Interviewer: The target is a DUF3979 domain-containing protein from Bacillaceae.

Target sequence: MICFLENTFQIKLEKNEKGDFPIIVTDDGIFSEINLKDKPSTYVKFIINEYDELTIDWYVENENRFSVKSLQVHQMILINDHEENSIQFVLERWQSRMFKIQWKPKLHIEFGLYYEVCDDCD

Starting minibinder sequence: HVRRLGFVRLEYEDDKFKVILFNEKGEEPKEVVAEIKIEDGIIYADAGKYLIEIYFENLRLYLRER

This is the structural model for those sequences.
């Protein structure tokens, strides 16, 4: 998984002391957190561990405004072309669902879910 | 009970998070401008008229009128 990210986006990713790969996504690109000297105040951080578990945090003005932990990843789909830079994670338990981080043309996160409209709510 | 497969897009724009709801075909987006708060693994998005709660443990969304 990590090697595919490195090859597709032409970056080098490094493990931290816990053996995890912390990765920073900004409007300007994707970076290894360990190698990034100056983070902007707004960015997405995601961590992939040795068991293909994903944690995603979105910081705005240095505050954690969105967090999802412990997503078991089945597959990654990587796009690096003129129109789009993104990482789409296909989740193990919900393989018809996805979790997508895009930073070109714009930084956004998309995720699929089933939702219910409760008509009686009892 | 009604069950739908759709997706949610989170965008940060103009100092706000936007929550955009799409149907399963990716059509008819409902844009809900909301303040997002995260407590105990639940995402709360306050859209004024509606309060949205997203539970990632079971990937469910609840929509309530305020």
């Amino acid at each position: 998984m990590i090697c595919f990210l490195e090859n597709t986006f032409q970056i080098k990713l490094e493990k931290n002391e816990k053996g995890d790969f912390p990765i920073i996504v900004t409007d300007d690109g994707i970076f290894s957190e360990i190698n990034l000297k100056d983070k902007p105040s707004t960015y997405v951080k995601f961590i992939i561990n040795e068991y293909d578990e994903l944690t995603i945090d979105w910081y705005v003005e240095n505050e954690n405004r969105f967090s999802v932990k412990s997503l078991q990843v089945h597959q990654m789909i990587l796009i690096n072309d003129h129109e789009e830079n993104s990482i789409q994670f296909v989740l193990e338990r919900w393989q018809s669902r996805m979790f997508k981080i895009q930073w070109k043309p714009k930084l956004h996160i998309e995720f699929g879910l089933y939702y219910e409209v409760c008509d009686d709510c009892d | 009970h009604v069950r739908r497969l759709g997706f949610v897009r989170l965008e940060y724009e103009d100092d706000k998070f936007k929550v955009i709801l799409f149907n399963e075909k990716g059509e008819e987006p409902k844009e809900v401008v909301a303040e997002i708060k995260i407590e105990d693994g639940i995402i709360y998005a306050d859209a004024g008229k509606y309060l949205i709660e997203i539970y990632f443990e079971n990937l469910r969304l609840y929509l309530r009128e305020r």

All structures and binding effects discussed here are computed predictions, not measurements.

The first trial is V8L, in the binder's first strand, where Val8 packs against target Phe111 and Leu113 and shares a backbone hydrogen bond with Phe111. What does it do to affinity?

Designer: Nothing meaningful; predicted affinity holds steady. Leucine keeps those contacts, so the site seems to tolerate its extra carbon. The starting design remains the template, the best design so far.

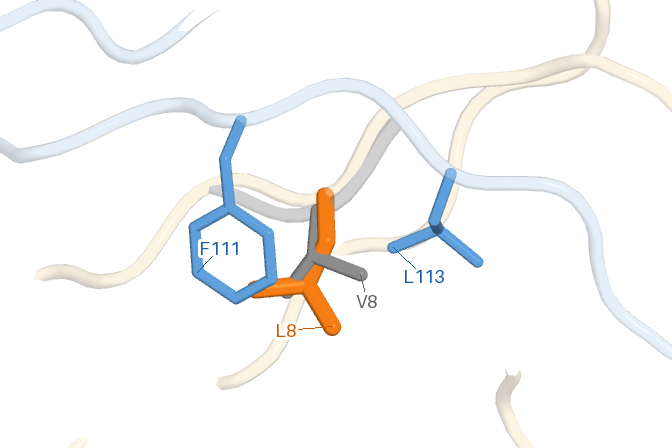
V8L beside target Phe111 and Leu113, with the old side chain gray, the new one orange and target residues blue. These views use one predicted model apiece and draw its polar contacts as dashes; a bond that most other predictions lack is treated as absent in the text.

Interviewer: F7S replaces the neighboring binder Phe7, which only grazes target residues Glu110 through Leu113. Does this variant gain or lose affinity?

Designer: It gains predicted affinity and becomes the template. The pose shifts, and Ser7 hydrogen-bonds to target Glu110 and Tyr115 while resting against Gly112 and Tyr115. A small hydroxyl side chain probably suits these polar partners better than a bulky ring.

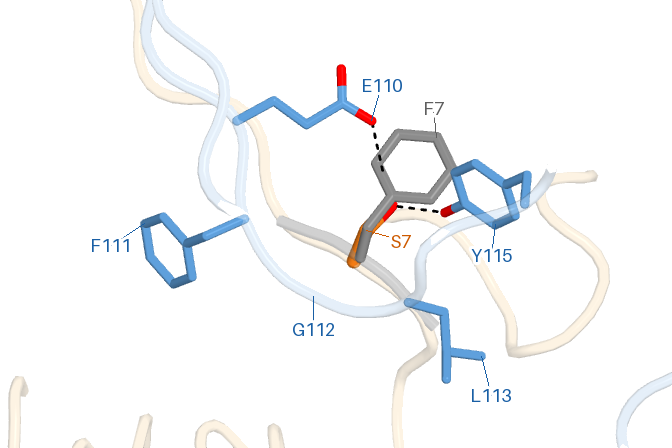
F7S with target Glu110, Phe111, Gly112, Leu113 and Tyr115.

Interviewer: Binder Lys18, in the second strand, sits near another positive charge, target Lys106. Does K18S make this a weaker binder?

Designer: Yes, it is predicted to be weaker, so Lys18 stays. Removing a repulsion might seem helpful, but the variant has no reliable pose, and contacts cannot explain the loss.

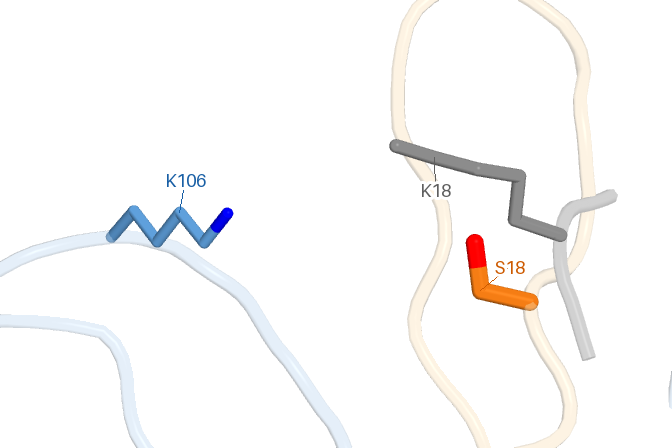
K18S near target Lys106.

Interviewer: In the binder's sixth strand, Leu61 leans on target Phe111. What does L61I do to the strength of the complex?

Designer: It strengthens the modelled complex and is carried forward. Ile61 still meets that ring, while binder Glu24 loses touch with target Leu113. The contacts offer no clear reason, though isoleucine's preference for strands may help.

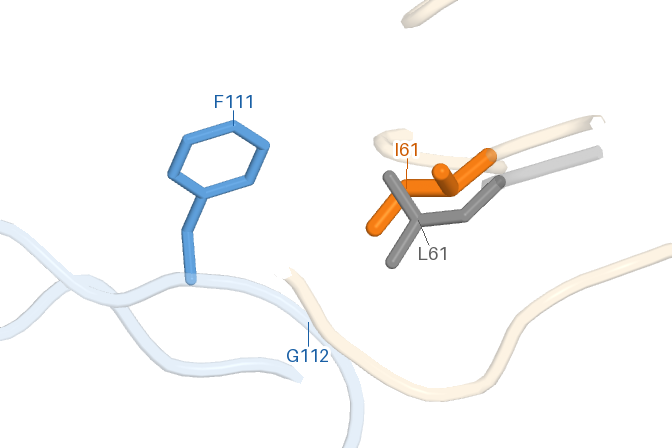
L61I beside target Phe111 and Gly112.

Interviewer: Phe56, in a binder loop, touches target Val68. How does F56L affect affinity?

Designer: Computed affinity stays about level, and the template keeps Phe56. Leucine reaches the same valine, suggesting that this hydrophobic contact does not require an aromatic ring.

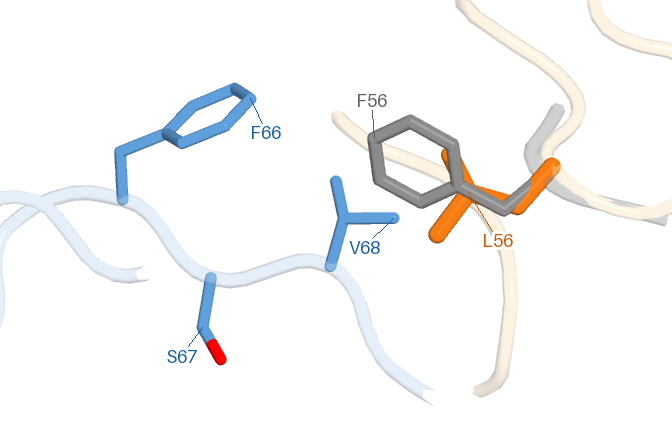
F56L with target Phe66, Ser67 and Val68.

Interviewer: V8M and I61Y together change two binder residues that pack against target Phe111. Is affinity gained or lost?

Designer: It is predicted to be lost, and neither mutation is kept. The pose moves. Met8 preserves the packing and backbone hydrogen bond, but Tyr61 finds no consistent partner. Tyrosine may be too large or polar there, although this trial cannot separate the two mutations.

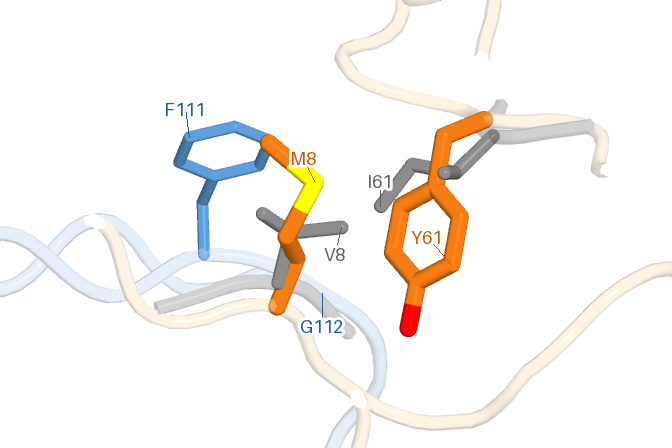
V8M and I61Y near target Phe111 and Gly112.

Interviewer: Binder loop residue Asn58 only brushes target Trp94 and Arg97. Does N58D weaken binding?

Designer: No, predicted binding is essentially unchanged, so Asn58 remains. Asp58 settles against target Trp94 and forms a hydrogen bond with Arg97 involving the backbone. Perhaps the cost of stripping water from a charged group offsets those additions.

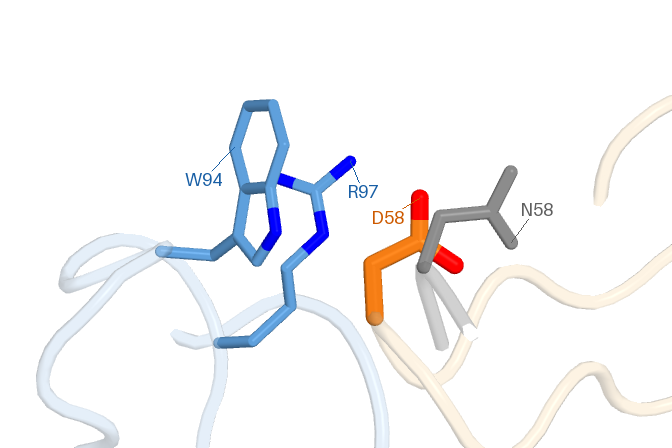
N58D beside target Trp94 and Arg97.

Interviewer: R4M and G6I both alter the binder's first strand. Arg4 lies near the like-charged target Arg97, and Gly6 pairs its backbone with target Leu113. What happens to the strength of the complex?

Designer: Its predicted strength falls sharply, and the template stands. Met4 makes a backbone hydrogen bond to target Tyr115, and Ile6 packs on that tyrosine while keeping its own pairing. But the pose shifts, separating binder Ser7, Leu59 and Ile61 from target Gly112, Leu91 and Phe111, respectively. Bulk in place of glycine may pry the surfaces apart, though R4M could contribute.

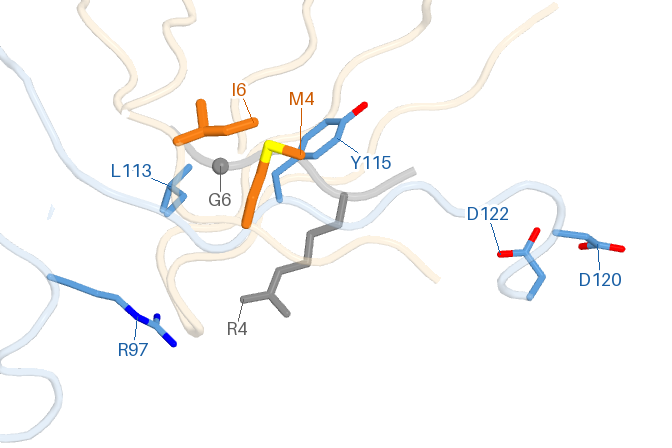
G6I and R4M with target Arg97, Leu113, Tyr115, Asp120 and Asp122.

Interviewer: Binder Phe17, in the second strand, lies against target Trp58 and Arg65, while binder Arg60, in the sixth, is near target Arg97. What do F17L and R60M do to affinity?

Designer: They lower predicted affinity and are dropped. Leu17 keeps target Trp58 but loses Arg65, and Met60 scarcely reaches Arg97. Aromatic rings pack well against arginine, so that loss may outweigh any relief of repulsion, but neither mutation is tested alone.

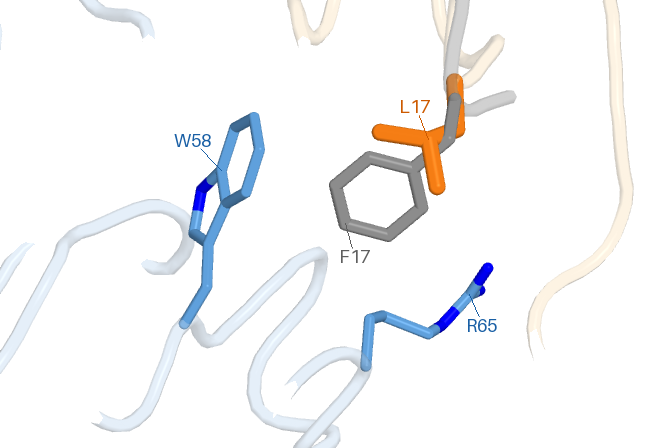
F17L beside target Trp58 and Arg65.

Interviewer: Glu13, in the binder's first strand, packs against target Lys106 and forms a salt bridge with it. Does E13Q gain or lose affinity?

Designer: Neither; computed affinity is conserved, and Glu13 stays. The neutral glutamine makes only glancing contact with the lysine. This bridge seems to add little, possibly because binder Glu11 can pair with the same charge.

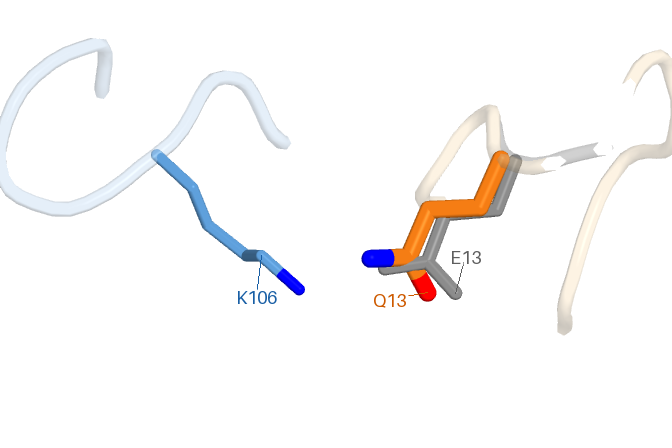
E13Q near target Lys106.

Interviewer: R4A removes the binder arginine near target Arg97, and E24K reverses the charge of a binder loop residue that skims target Leu113 and Tyr115. Is this a weaker binder?

Designer: Yes, weaker by prediction, so neither is retained. Ala4 has no persistent target contact, and Lys24 lies against target Cys121. The cause is unclear, but once again removing a charge near a like charge brings no net benefit.

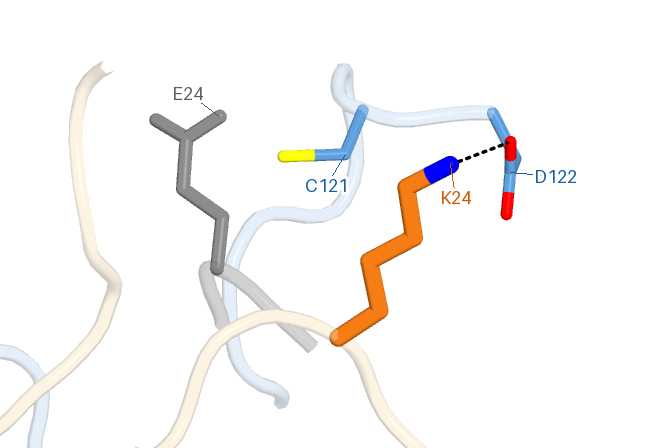
E24K near target Cys121 and Asp122, with the old binder laid onto the new pose.

Interviewer: Ala45, in the binder's fourth strand, has no regular contact with the target. What does A45F do to the complex?

Designer: It is predicted to strengthen it, and joins the template. Phe45 reaches target Phe66 and Phe111, and binder Leu10 picks up target Trp58. The ring probably fills hydrophobic space that alanine is too short to occupy.

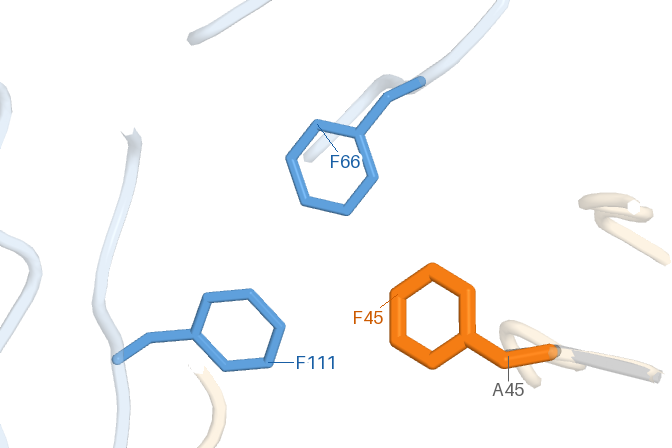
A45F with target Phe66 and Phe111.

Interviewer: Binder Pro29, in the third strand, lacks a steady target partner, while Ile54, in the fifth, touches target Phe111. What do P29V and I54V do to affinity?

Designer: They raise predicted affinity, and both carry forward. Val29 still has no steady partner, and Val54 keeps target Phe111. Elsewhere, binder Glu35 gains a salt bridge to target Arg65, and binder Phe56 reaches target Lys69. Replacing proline may regularize the strand, or the smaller Val54 may ease packing; neither can be credited alone.

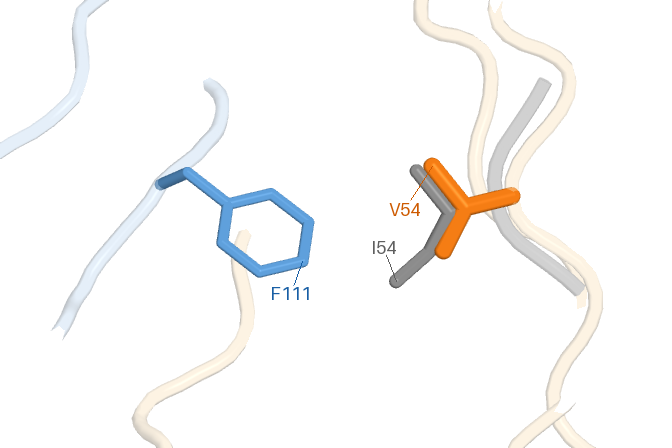
I54V beside target Phe111.

Interviewer: Ile38, in the binder's third strand, rests on target Phe66 and Ser67. Does I38A gain or lose affinity against the template?

Designer: Neither, according to the prediction, and Ile38 is kept. Alanine gives up those contacts, binder Ile43 leaves target Phe66, and salt bridges to target Glu110 and Arg65 disappear. The contacts do not explain why this costs so little.

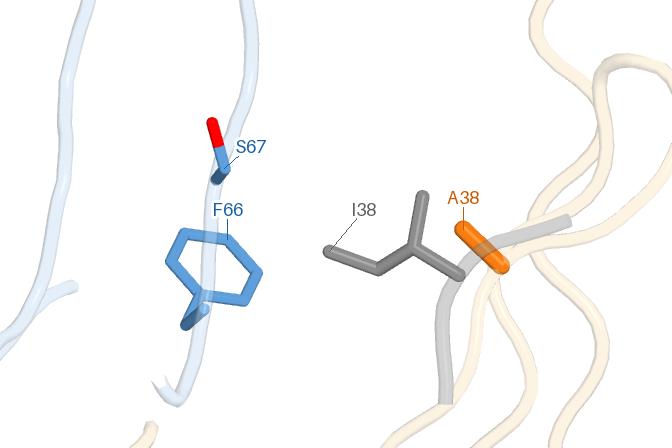
I38A near target Phe66 and Ser67.

Interviewer: V8L now comes with L10V, in the same strand. Binder Val8 contacts target Phe111, while binder Leu10 packs on target Trp58 and Phe66 and pairs its backbone with Ile109. Do they weaken binding?

Designer: Yes, modelled binding is weaker, and the template is unchanged. Leu8 keeps its contacts, but Val10, while holding target Trp58 and Ile109, no longer reaches Phe66. Binder Phe45 also loses that ring, and binder Phe56 loses target Lys69 and Leu71. Since V8L alone is neutral, the shorter Val10 is the likelier cause, though that comparison involves an earlier template.

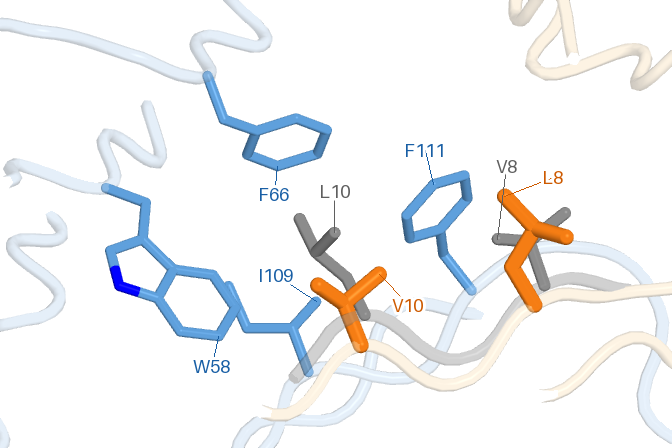
L10V and V8L with target Trp58, Phe66, Ile109 and Phe111.

Interviewer: F45W enlarges the binder ring that contacts target Phe66 and Phe111. What does it do to the strength of the complex?

Designer: It greatly weakens the predicted complex, so Phe45 stays. Tryptophan touches both rings, but binder Glu35, Ile36 and Phe56 lose target Arg65, Phe66 and Lys69, respectively. The space seems sized for phenylalanine, with alanine underfilling it and tryptophan crowding it.

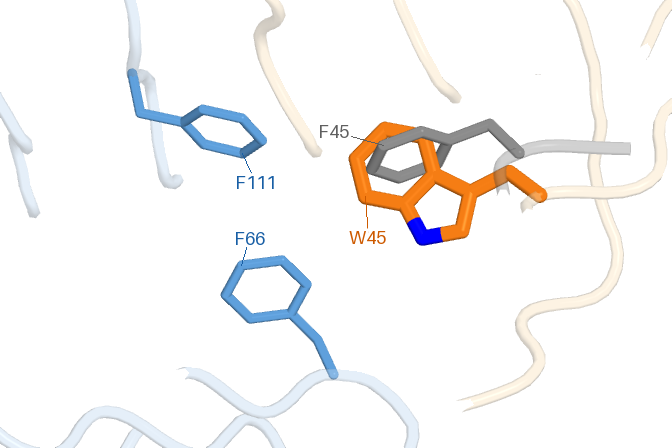
F45W beside target Phe66 and Phe111.

Interviewer: Which design is best overall?

Designer: The one carrying F7S, P29V, A45F, I54V and L61I. It is predicted to bind far better than the start, with a confidently modelled interface.

Its sequence is: HVRRLGSVRLEYEDDKFKVILFNEKGEEVKEVVAEIKIEDGIIYFDAGKYLIEVYFENLRIYLRER

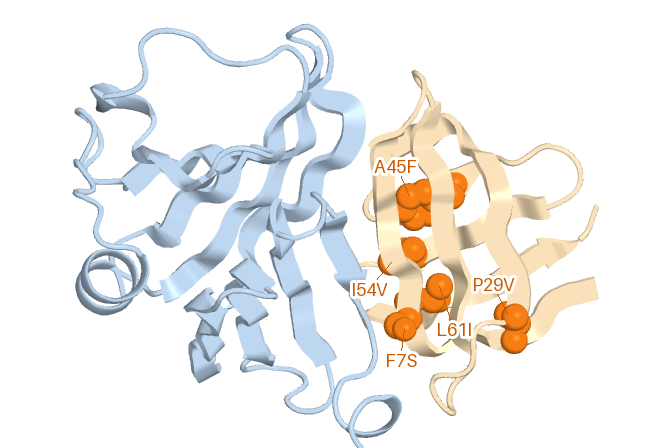
The whole final complex, with the target pale blue, the binder pale orange and side chains that differ from the start as orange spheres.

Interviewer: What does this target want from a binder?

Designer: The predictions favor a first strand that pairs its backbone with the target, joining binder Gly6, Val8 and Leu10 to target Leu113, Phe111 and Ile109. Along that strand, small, polar serine suits position 7 better than phenylalanine.

They also favor closely fitted hydrophobic side chains around target Trp58, Phe66 and Phe111. The clearest cases are phenylalanine at binder position 45 and isoleucine at 61. Leu10, Phe17 and the combination of Val29 and Val54 are supported too, though only by paired mutations. There is more latitude elsewhere on the binder: taken singly, leucine at 8 or 56, glutamine at 13, alanine at 38 and aspartate at 58 change little.

The predictions argue against tryptophan at 45 and, less directly, against bulk at 6, tyrosine at 61 and smaller side chains at 10 or 17. They also favor keeping binder Arg4, Lys18 and Arg60 despite nearby positive target charges, since every variant replacing one fares worse, although only Lys18 is changed alone.